# Mutating a minibinder against a single-stranded DNA-binding protein

The target is a single-stranded DNA-binding protein from Oscillospiraceae.

Target sequence: MLFNNSSNKIRIIGFLVSEVKIINAYAIEFLIAVPRKVKKGEQGFNDVFTVYANEASTISFAKNHLHKGCVVVAKGELRTFTDKSVKICSSDITISSQNK

Starting 93-residue minibinder: DEEALSRIVIRLLAEQGVDARRASAPLDVGDETALRFRDRQGNLYLARIAPLDERGERLRVRLFRVDDRGASRPIATARVPASDADAARLRAQ

Backbone model:
Amino acid sequence: MLFNNSSNKIRIIGFLVSEVKIINAYAIEFLIAVPRKVKKGEQGFNDVFTVYANEASTISFAKNHLHKGCVVVAKGELRTFTDKSVKICSSDITISSQNK
Amino acid sequence: DEEALSRIVIRLLAEQGVDARRASAPLDVGDETALRFRDRQGNLYLARIAPLDERGERLRVRLFRVDDRGASRPIATARVPASDADAARLRAQ
Repeated sequence: MLFNNSSNKIRIIGFLVSEVKIINAYAIEFLIAVPRKVKKGEQGFNDVFTVYANEASTISFAKNHLHKGCVVVAKGELRTFTDKSVKICSSDITISSQNK
Repeated sequence: DEEALSRIVIRLLAEQGVDARRASAPLDVGDETALRFRDRQGNLYLARIAPLDERGERLRVRLFRVDDRGASRPIATARVPASDADAARLRAQ
């Protein structure tokens, strides 16, 4: 290991379970679900995360392209908000093209 | 293959009274494939498809309704052959 630096990097791939929510003039949020691997016979669980974006090009992309059910790759970092919630703060959201 | 899986799931959803179409690209979750479907009202459904045998000739399809908070509620489970011919024969029964 070359460095012992702090690290806060997140990359997830999942699908939207909500539409994009406009929080204010400067921010949007949406919920992304990541299906878990499950053992035989178990109910399927999703891990659900809030994705938060406050960078203009990311907000514009999300508003124009993201809808419930879309599969996205979100890259960013975990942030704690004043209400103690933890969100994925992302400025790099892309639609997954695994269809091919 | 992907289109065949979608046709199977659409039929299974129809048996549950759900008229839905595929919503997005598949996701792989371990040895499962997860497909998403939407009905005309915008409700979201998830199909989790797993092989039942080593060669994947039989599949377990689990269907879920996904609410706006991301929780999955089971609505049906089916075991189906993977091939179109076996799927057609199964439907005729």

The target's site combines nonpolar strand residues, including Ile13, Phe15, Pro35 and Val71, with polar Asn46 and loops bearing Arg36, Lys37 and Lys68. Every structure and binding outcome here comes from computation rather than experiment. Each design is compared with the parent sequence, the best one so far.

## p.Ser72Glu

Q: Binder Ser72, on strand 5, hydrogen-bonds to target Asn46. Is p.Ser72Glu a poorer binder than the parent sequence?

A: No, it is predicted to be better, and is carried forward. Glutamate keeps that bond, touches target Gly44 and adds a backbone hydrogen bond with Gln43. Its longer reach may help, though contacts also shift elsewhere.

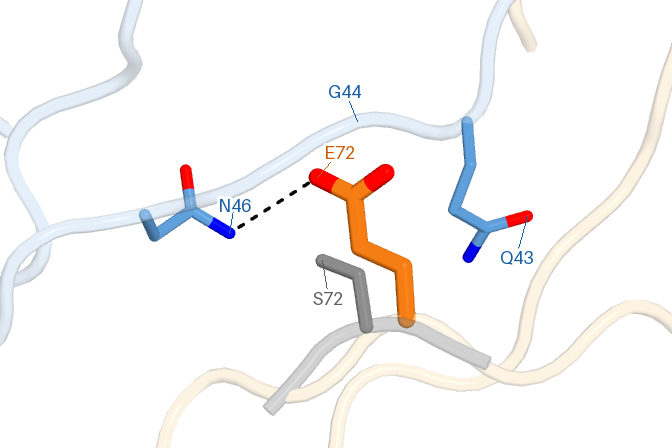
Binder p.Ser72Glu, old side chain gray and new orange, with target Gln43, Gly44 and Asn46 in blue. Only one of the repeated predictions is pictured each time, with dashes for its possible hydrogen bonds; the discussion ignores those that don't recur across predictions.

## p.Glu72Asn

Q: Binder Glu72 now engages target Gln43, Gly44 and Asn46. What's the verdict on p.Glu72Asn?

A: Unfavourable, with weaker predicted binding, so Glu72 stays. Asparagine hydrogen-bonds to target Asn46 and the Gly44 backbone. Losing the Gln43 bond, plus contacts made by binder Ala23 and Glu32, may outweigh this.

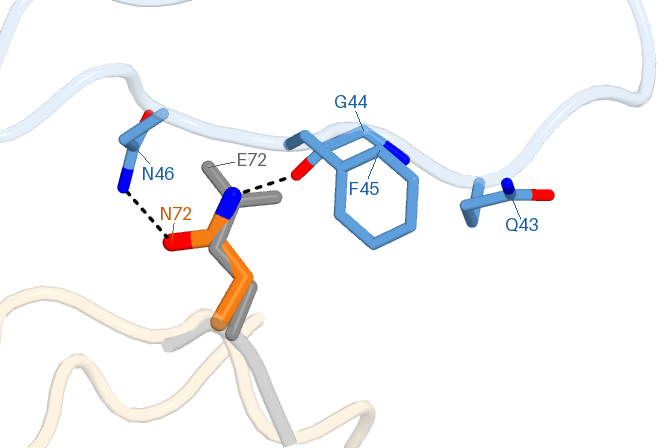
Binder p.Glu72Asn with target Gln43, Gly44, Phe45 and Asn46.

## p.Leu27Phe

Q: Binder Leu27, on strand 1, nestles against target Ile13, Gly14, Pro35 and Val71. Can you predict how p.Leu27Phe affects complex formation?

A: It is predicted to be strongly disfavoured. No reliable bound arrangement emerges, so a poor fit for the rigid ring is only a guess.

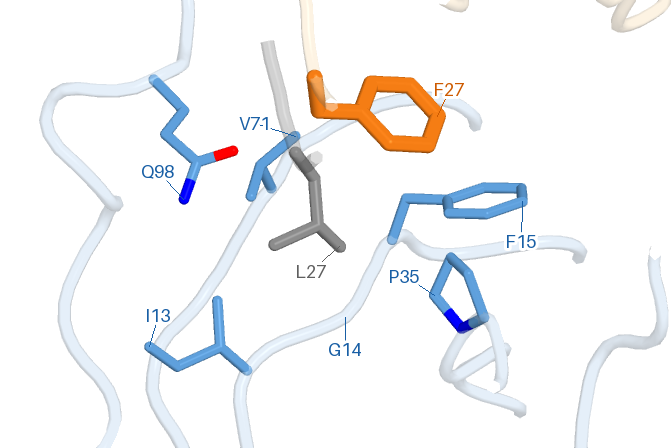
Binder p.Leu27Phe near target Ile13, Gly14, Pro35 and Val71.

## p.Arg38Lys

Q: Binder Arg38, on strand 2, lies against target Lys68 and hydrogen-bonds to its backbone. Would you kindly say whether p.Arg38Lys binds more tightly or more loosely?

A: More loosely, as modelled. Lysine keeps the charge and hydrogen bond but loses the packing, perhaps for want of arginine's broad, flat tip. Binder Ala23 and Glu32 also lose contacts.

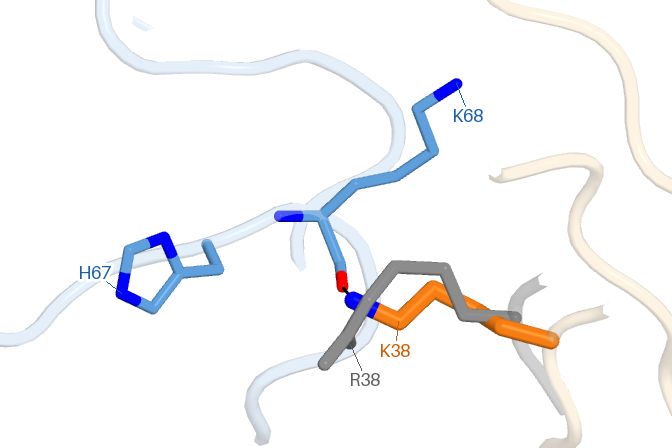
Binder p.Arg38Lys beside target His67 and Lys68.

## p.Arg48Trp

Q: Binder Arg48, on strand 3, touches target Val38. Does p.Arg48Trp bring about stronger binding?

A: No, predicted binding weakens greatly. The binder cannot be placed with confidence, leaving no contacts to explain why.

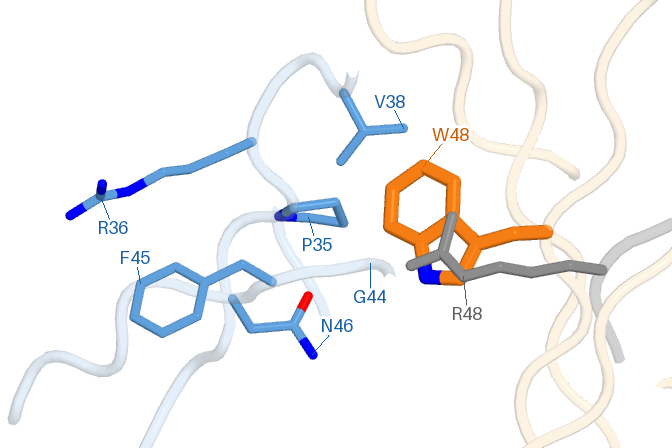
Binder p.Arg48Trp near target Pro35, Arg36, Val38 and Asn46.

## p.Arg36Thr

Q: Binder Arg36, on strand 2, rests against target Phe15. Is p.Arg36Thr a poorer binder than the parent sequence?

A: No, it is predicted to be far better, and becomes the parent sequence. Threonine still touches target Phe15 and also meets Gly69, hydrogen-bonding to its backbone. Binder Leu46 gains contact with target Phe15, while binder Ser24 loses its bond to target Gly69. A short, strand-favouring side chain with a hydroxyl probably lets the surfaces fit more closely.

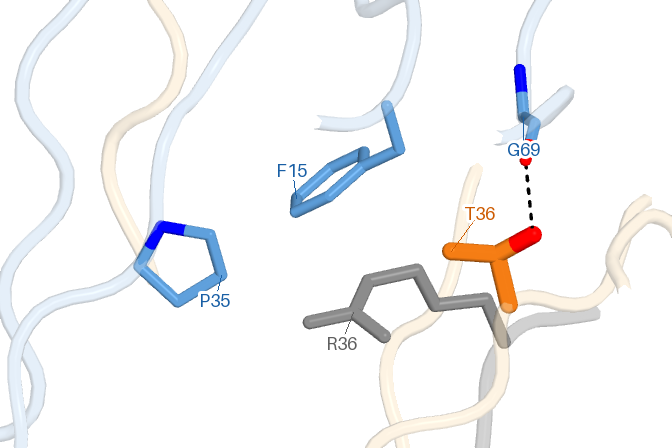
Binder p.Arg36Thr with target Phe15, Pro35 and Gly69.

## p.Arg62Val

Q: Binder Arg62, on strand 4, only grazes target Val38 and Glu42. What's the verdict on p.Arg62Val?

A: Neutral. Predicted binding is essentially unchanged, and Arg62 stays. Valine makes no lasting target contact, suggesting that arginine contributes little.

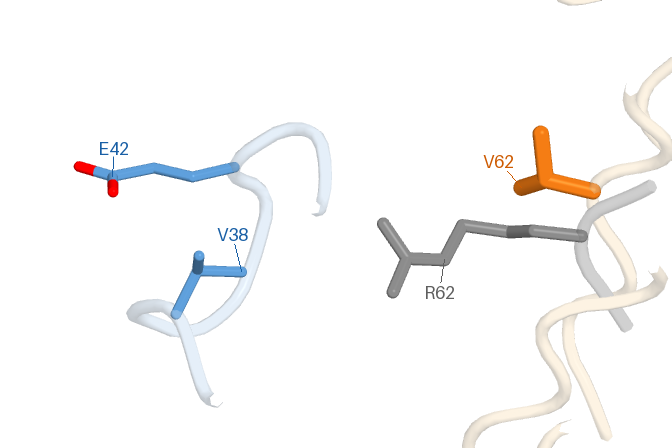
Binder p.Arg62Val with target Val38 and Glu42.

## p.Val29Pro

Q: Binder Val29, on strand 1, contacts target Pro35 and Arg36. What do you predict p.Val29Pro does to complex formation?

A: Complex formation is predicted to be disfavoured. Proline retains target Pro35 but loses target Arg36. Its constrained backbone and missing amide hydrogen may also disturb the strand.

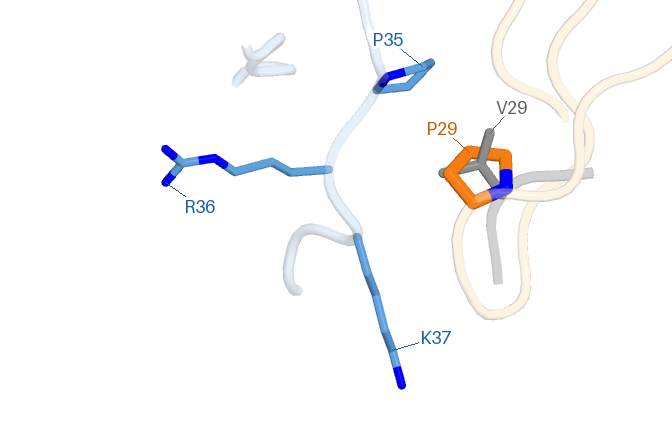
Binder p.Val29Pro beside target Pro35, Arg36 and Lys37.

## p.Leu27Ala

Q: Binder Leu27 now sits against target Ile13, Pro35 and Val71. Could you tell me whether p.Leu27Ala binds more tightly or more loosely?

A: Far more loosely, by prediction. Alanine merely brushes target Val71, probably leaving this hydrophobic patch poorly covered.

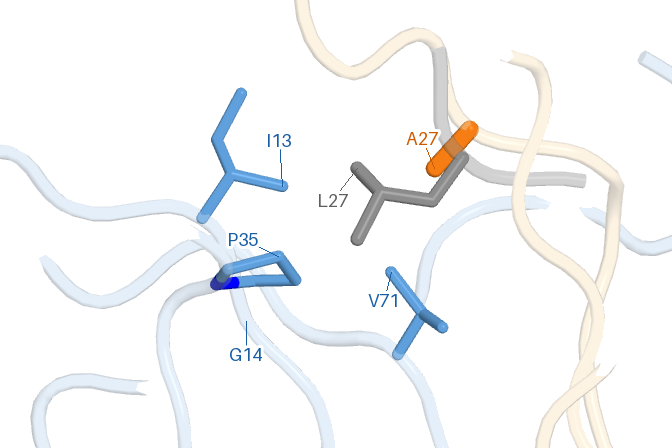
Binder p.Leu27Ala with target Ile13, Gly14, Pro35 and Val71.

## p.Leu27Trp

Q: Starting from those same leucine contacts, does p.Leu27Trp bring about stronger binding?

A: No, computed binding weakens. Tryptophan touches target Phe15, Pro35 and Val71 but misses Ile13. With alanine and phenylalanine also losing, leucine's shape seems to matter more than bulk alone.

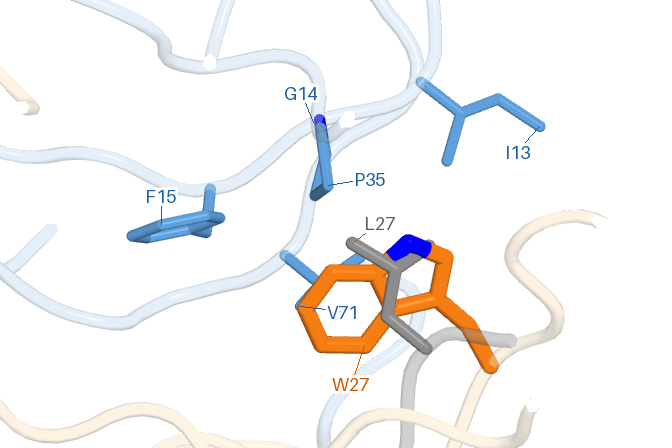
Binder p.Leu27Trp with target Ile13, Phe15, Pro35 and Val71.

## p.Glu72Asn alongside binder Thr36

Q: In the current parent sequence, Glu72 touches target Gly44 and hydrogen-bonds to Asn46. Is p.Glu72Asn a poorer binder here?

A: No, it is predicted to be better, and is carried forward. Asparagine again hydrogen-bonds to target Asn46 and the Gly44 backbone, while binder Val66 gains contact with target Phe15. This time glutamate has no bond to target Gln43 to give up. The reversal suggests that binder Thr36 alters the fit enough to suit the shorter amide.

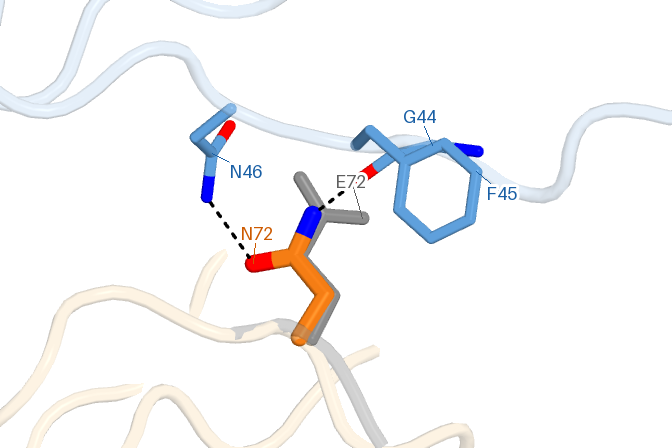
Binder p.Glu72Asn beside target Gly44, Phe45 and Asn46.

## p.Ala92Leu

Q: Binder Ala92, in helix 2, has no persistent target contact. What is your prediction for p.Ala92Leu?

A: It is predicted to leave complex formation about the same, and Ala92 stays. Leucine also makes no lasting contact, presumably lying too far from the interface.

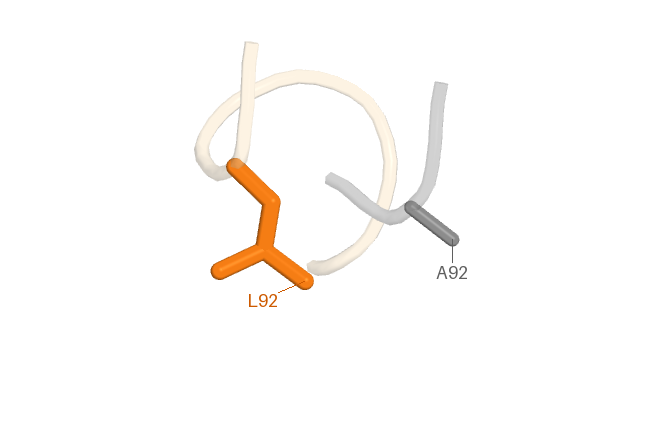
Binder p.Ala92Leu, with the old binder overlaid on the new pose and no target residue near enough to draw.

## p.Ser24Met

Q: Binder Ser24, in a loop, touches target Val71. Would you please say whether p.Ser24Met binds more tightly or more loosely?

A: Much more loosely, in the prediction. Methionine reaches target Gly69, Cys70, Val71 and Ile95, so the contacts do not explain the loss. The loop may accommodate bulk poorly.

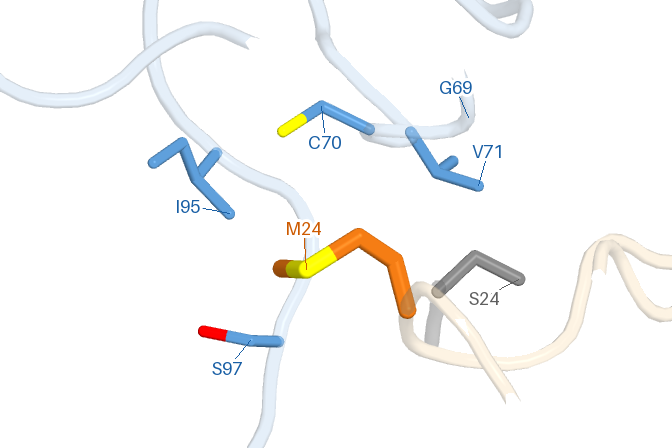
Binder p.Ser24Met with target Gly69, Cys70, Val71 and Ile95.

## p.Leu46Tyr

Q: Binder Leu46, on strand 3, leans on target Phe15. Does p.Leu46Tyr bring about stronger binding?

A: No, binding is expected to weaken. Tyrosine keeps target Phe15 and adds Pro35, so no lost contact accounts for it. Placing a hydroxyl against a nonpolar surface is one possible cost.

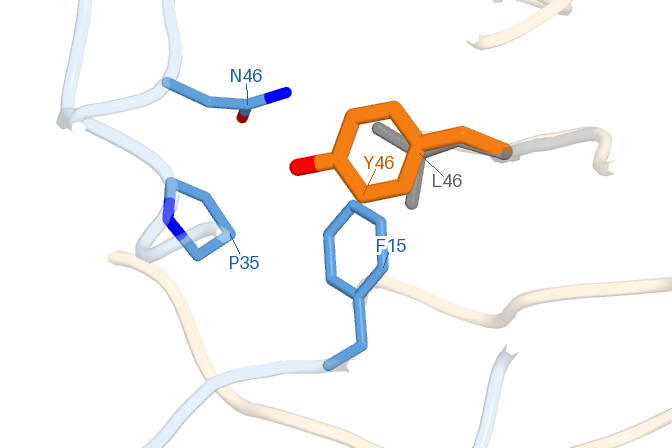
Binder p.Leu46Tyr near target Phe15, Pro35 and Asn46.

## p.Glu2Ile

Q: Binder Glu2, in helix 1, just skims target Gln98. Is p.Glu2Ile a poorer binder than the parent sequence?

A: No, it is predicted to be roughly equivalent, and Glu2 stays. Isoleucine finds no stable partner on the target, consistent with a peripheral position.

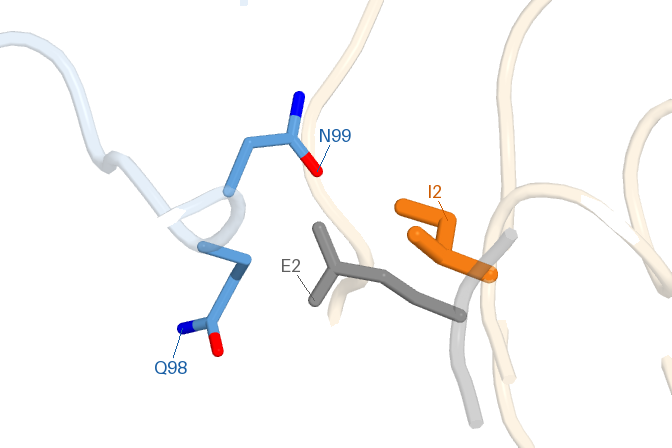
Binder p.Glu2Ile with target Gln98 and Asn99.

## p.Gly70Trp

Q: Binder Gly70, on strand 5, makes a backbone hydrogen bond to target Asn46. What's the verdict on p.Gly70Trp?

A: Very unfavourable, with much weaker predicted binding. Tryptophan keeps the bond and reaches target Val17, Leu31 and Val48, but binder Asn72 loses its bond to target Gly44. The large ring may displace the strand, or the backbone may need glycine's flexibility.

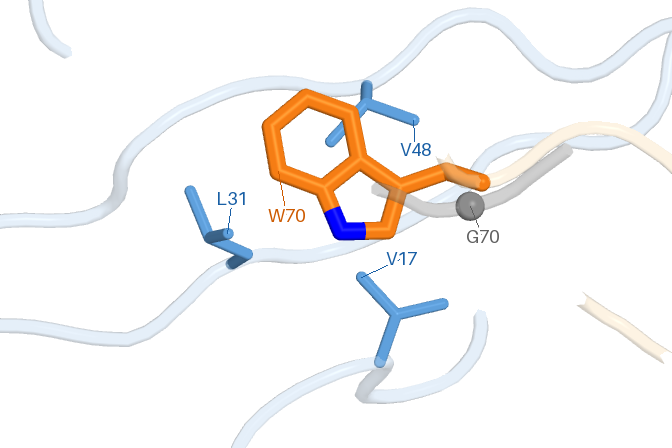
Binder p.Gly70Trp with target Val17, Leu31 and Val48.

## p.Arg62Trp

Q: Binder Arg62 now makes only glancing contact with target Val38, Gln43 and Gly44. Can you predict the effect of p.Arg62Trp?

A: Complex formation is predicted to be essentially unaffected, and Arg62 stays. Tryptophan lies against target Gln43, but as with valine, the side chain here seems to matter little.

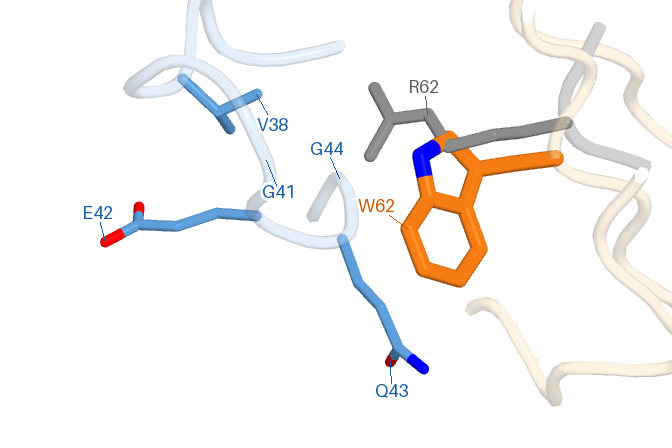
Binder p.Arg62Trp near target Val38, Glu42, Gln43 and Gly44.

## The final design: p.Arg36Thr + p.Ser72Asn

The best design carries p.Arg36Thr + p.Ser72Asn, the latter reached by way of glutamate. It is predicted to bind far better than the starting design, with a confidently modelled interface.

Final sequence: DEEALSRIVIRLLAEQGVDARRASAPLDVGDETALTFRDRQGNLYLARIAPLDERGERLRVRLFRVDDRGANRPIATARVPASDADAARLRAQ

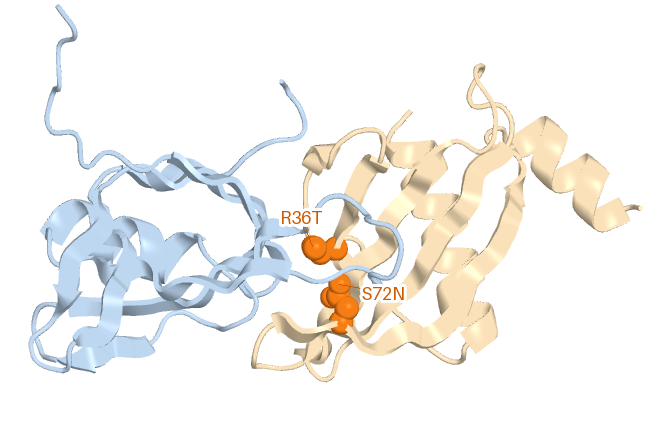
The final complex, target pale blue and binder pale orange, with the side chains from p.Arg36Thr + p.Ser72Asn as orange spheres.

## What this target wants

The predictions favour moderately sized aliphatic side chains over the target's nonpolar surface. Binder Leu27 covers target Ile13, Pro35 and Val71, and binder Val29 also meets target Pro35. Binder Leu46 rests on target Phe15, as do binder Leu44 and Val66, both untested.

Polar contacts surround this core. Binder position 36 favours compact threonine, hydrogen-bonded to the target's Gly69 backbone. With it in place, binder position 72 favours asparagine, bridging target Gly44 and Asn46. Target Lys68 is engaged by binder Arg38, preferred over lysine, and by the binder's untested Gly42 backbone and Asp68 salt bridge.

The predictions argue against alanine at binder position 27, proline at 29, methionine in place of Ser24, and the aromatic replacements tried at Leu27, Leu46, Arg48 and Gly70, even those that touch more of the target. The mutations tried at binder positions 2, 62 and 92 make little predicted difference.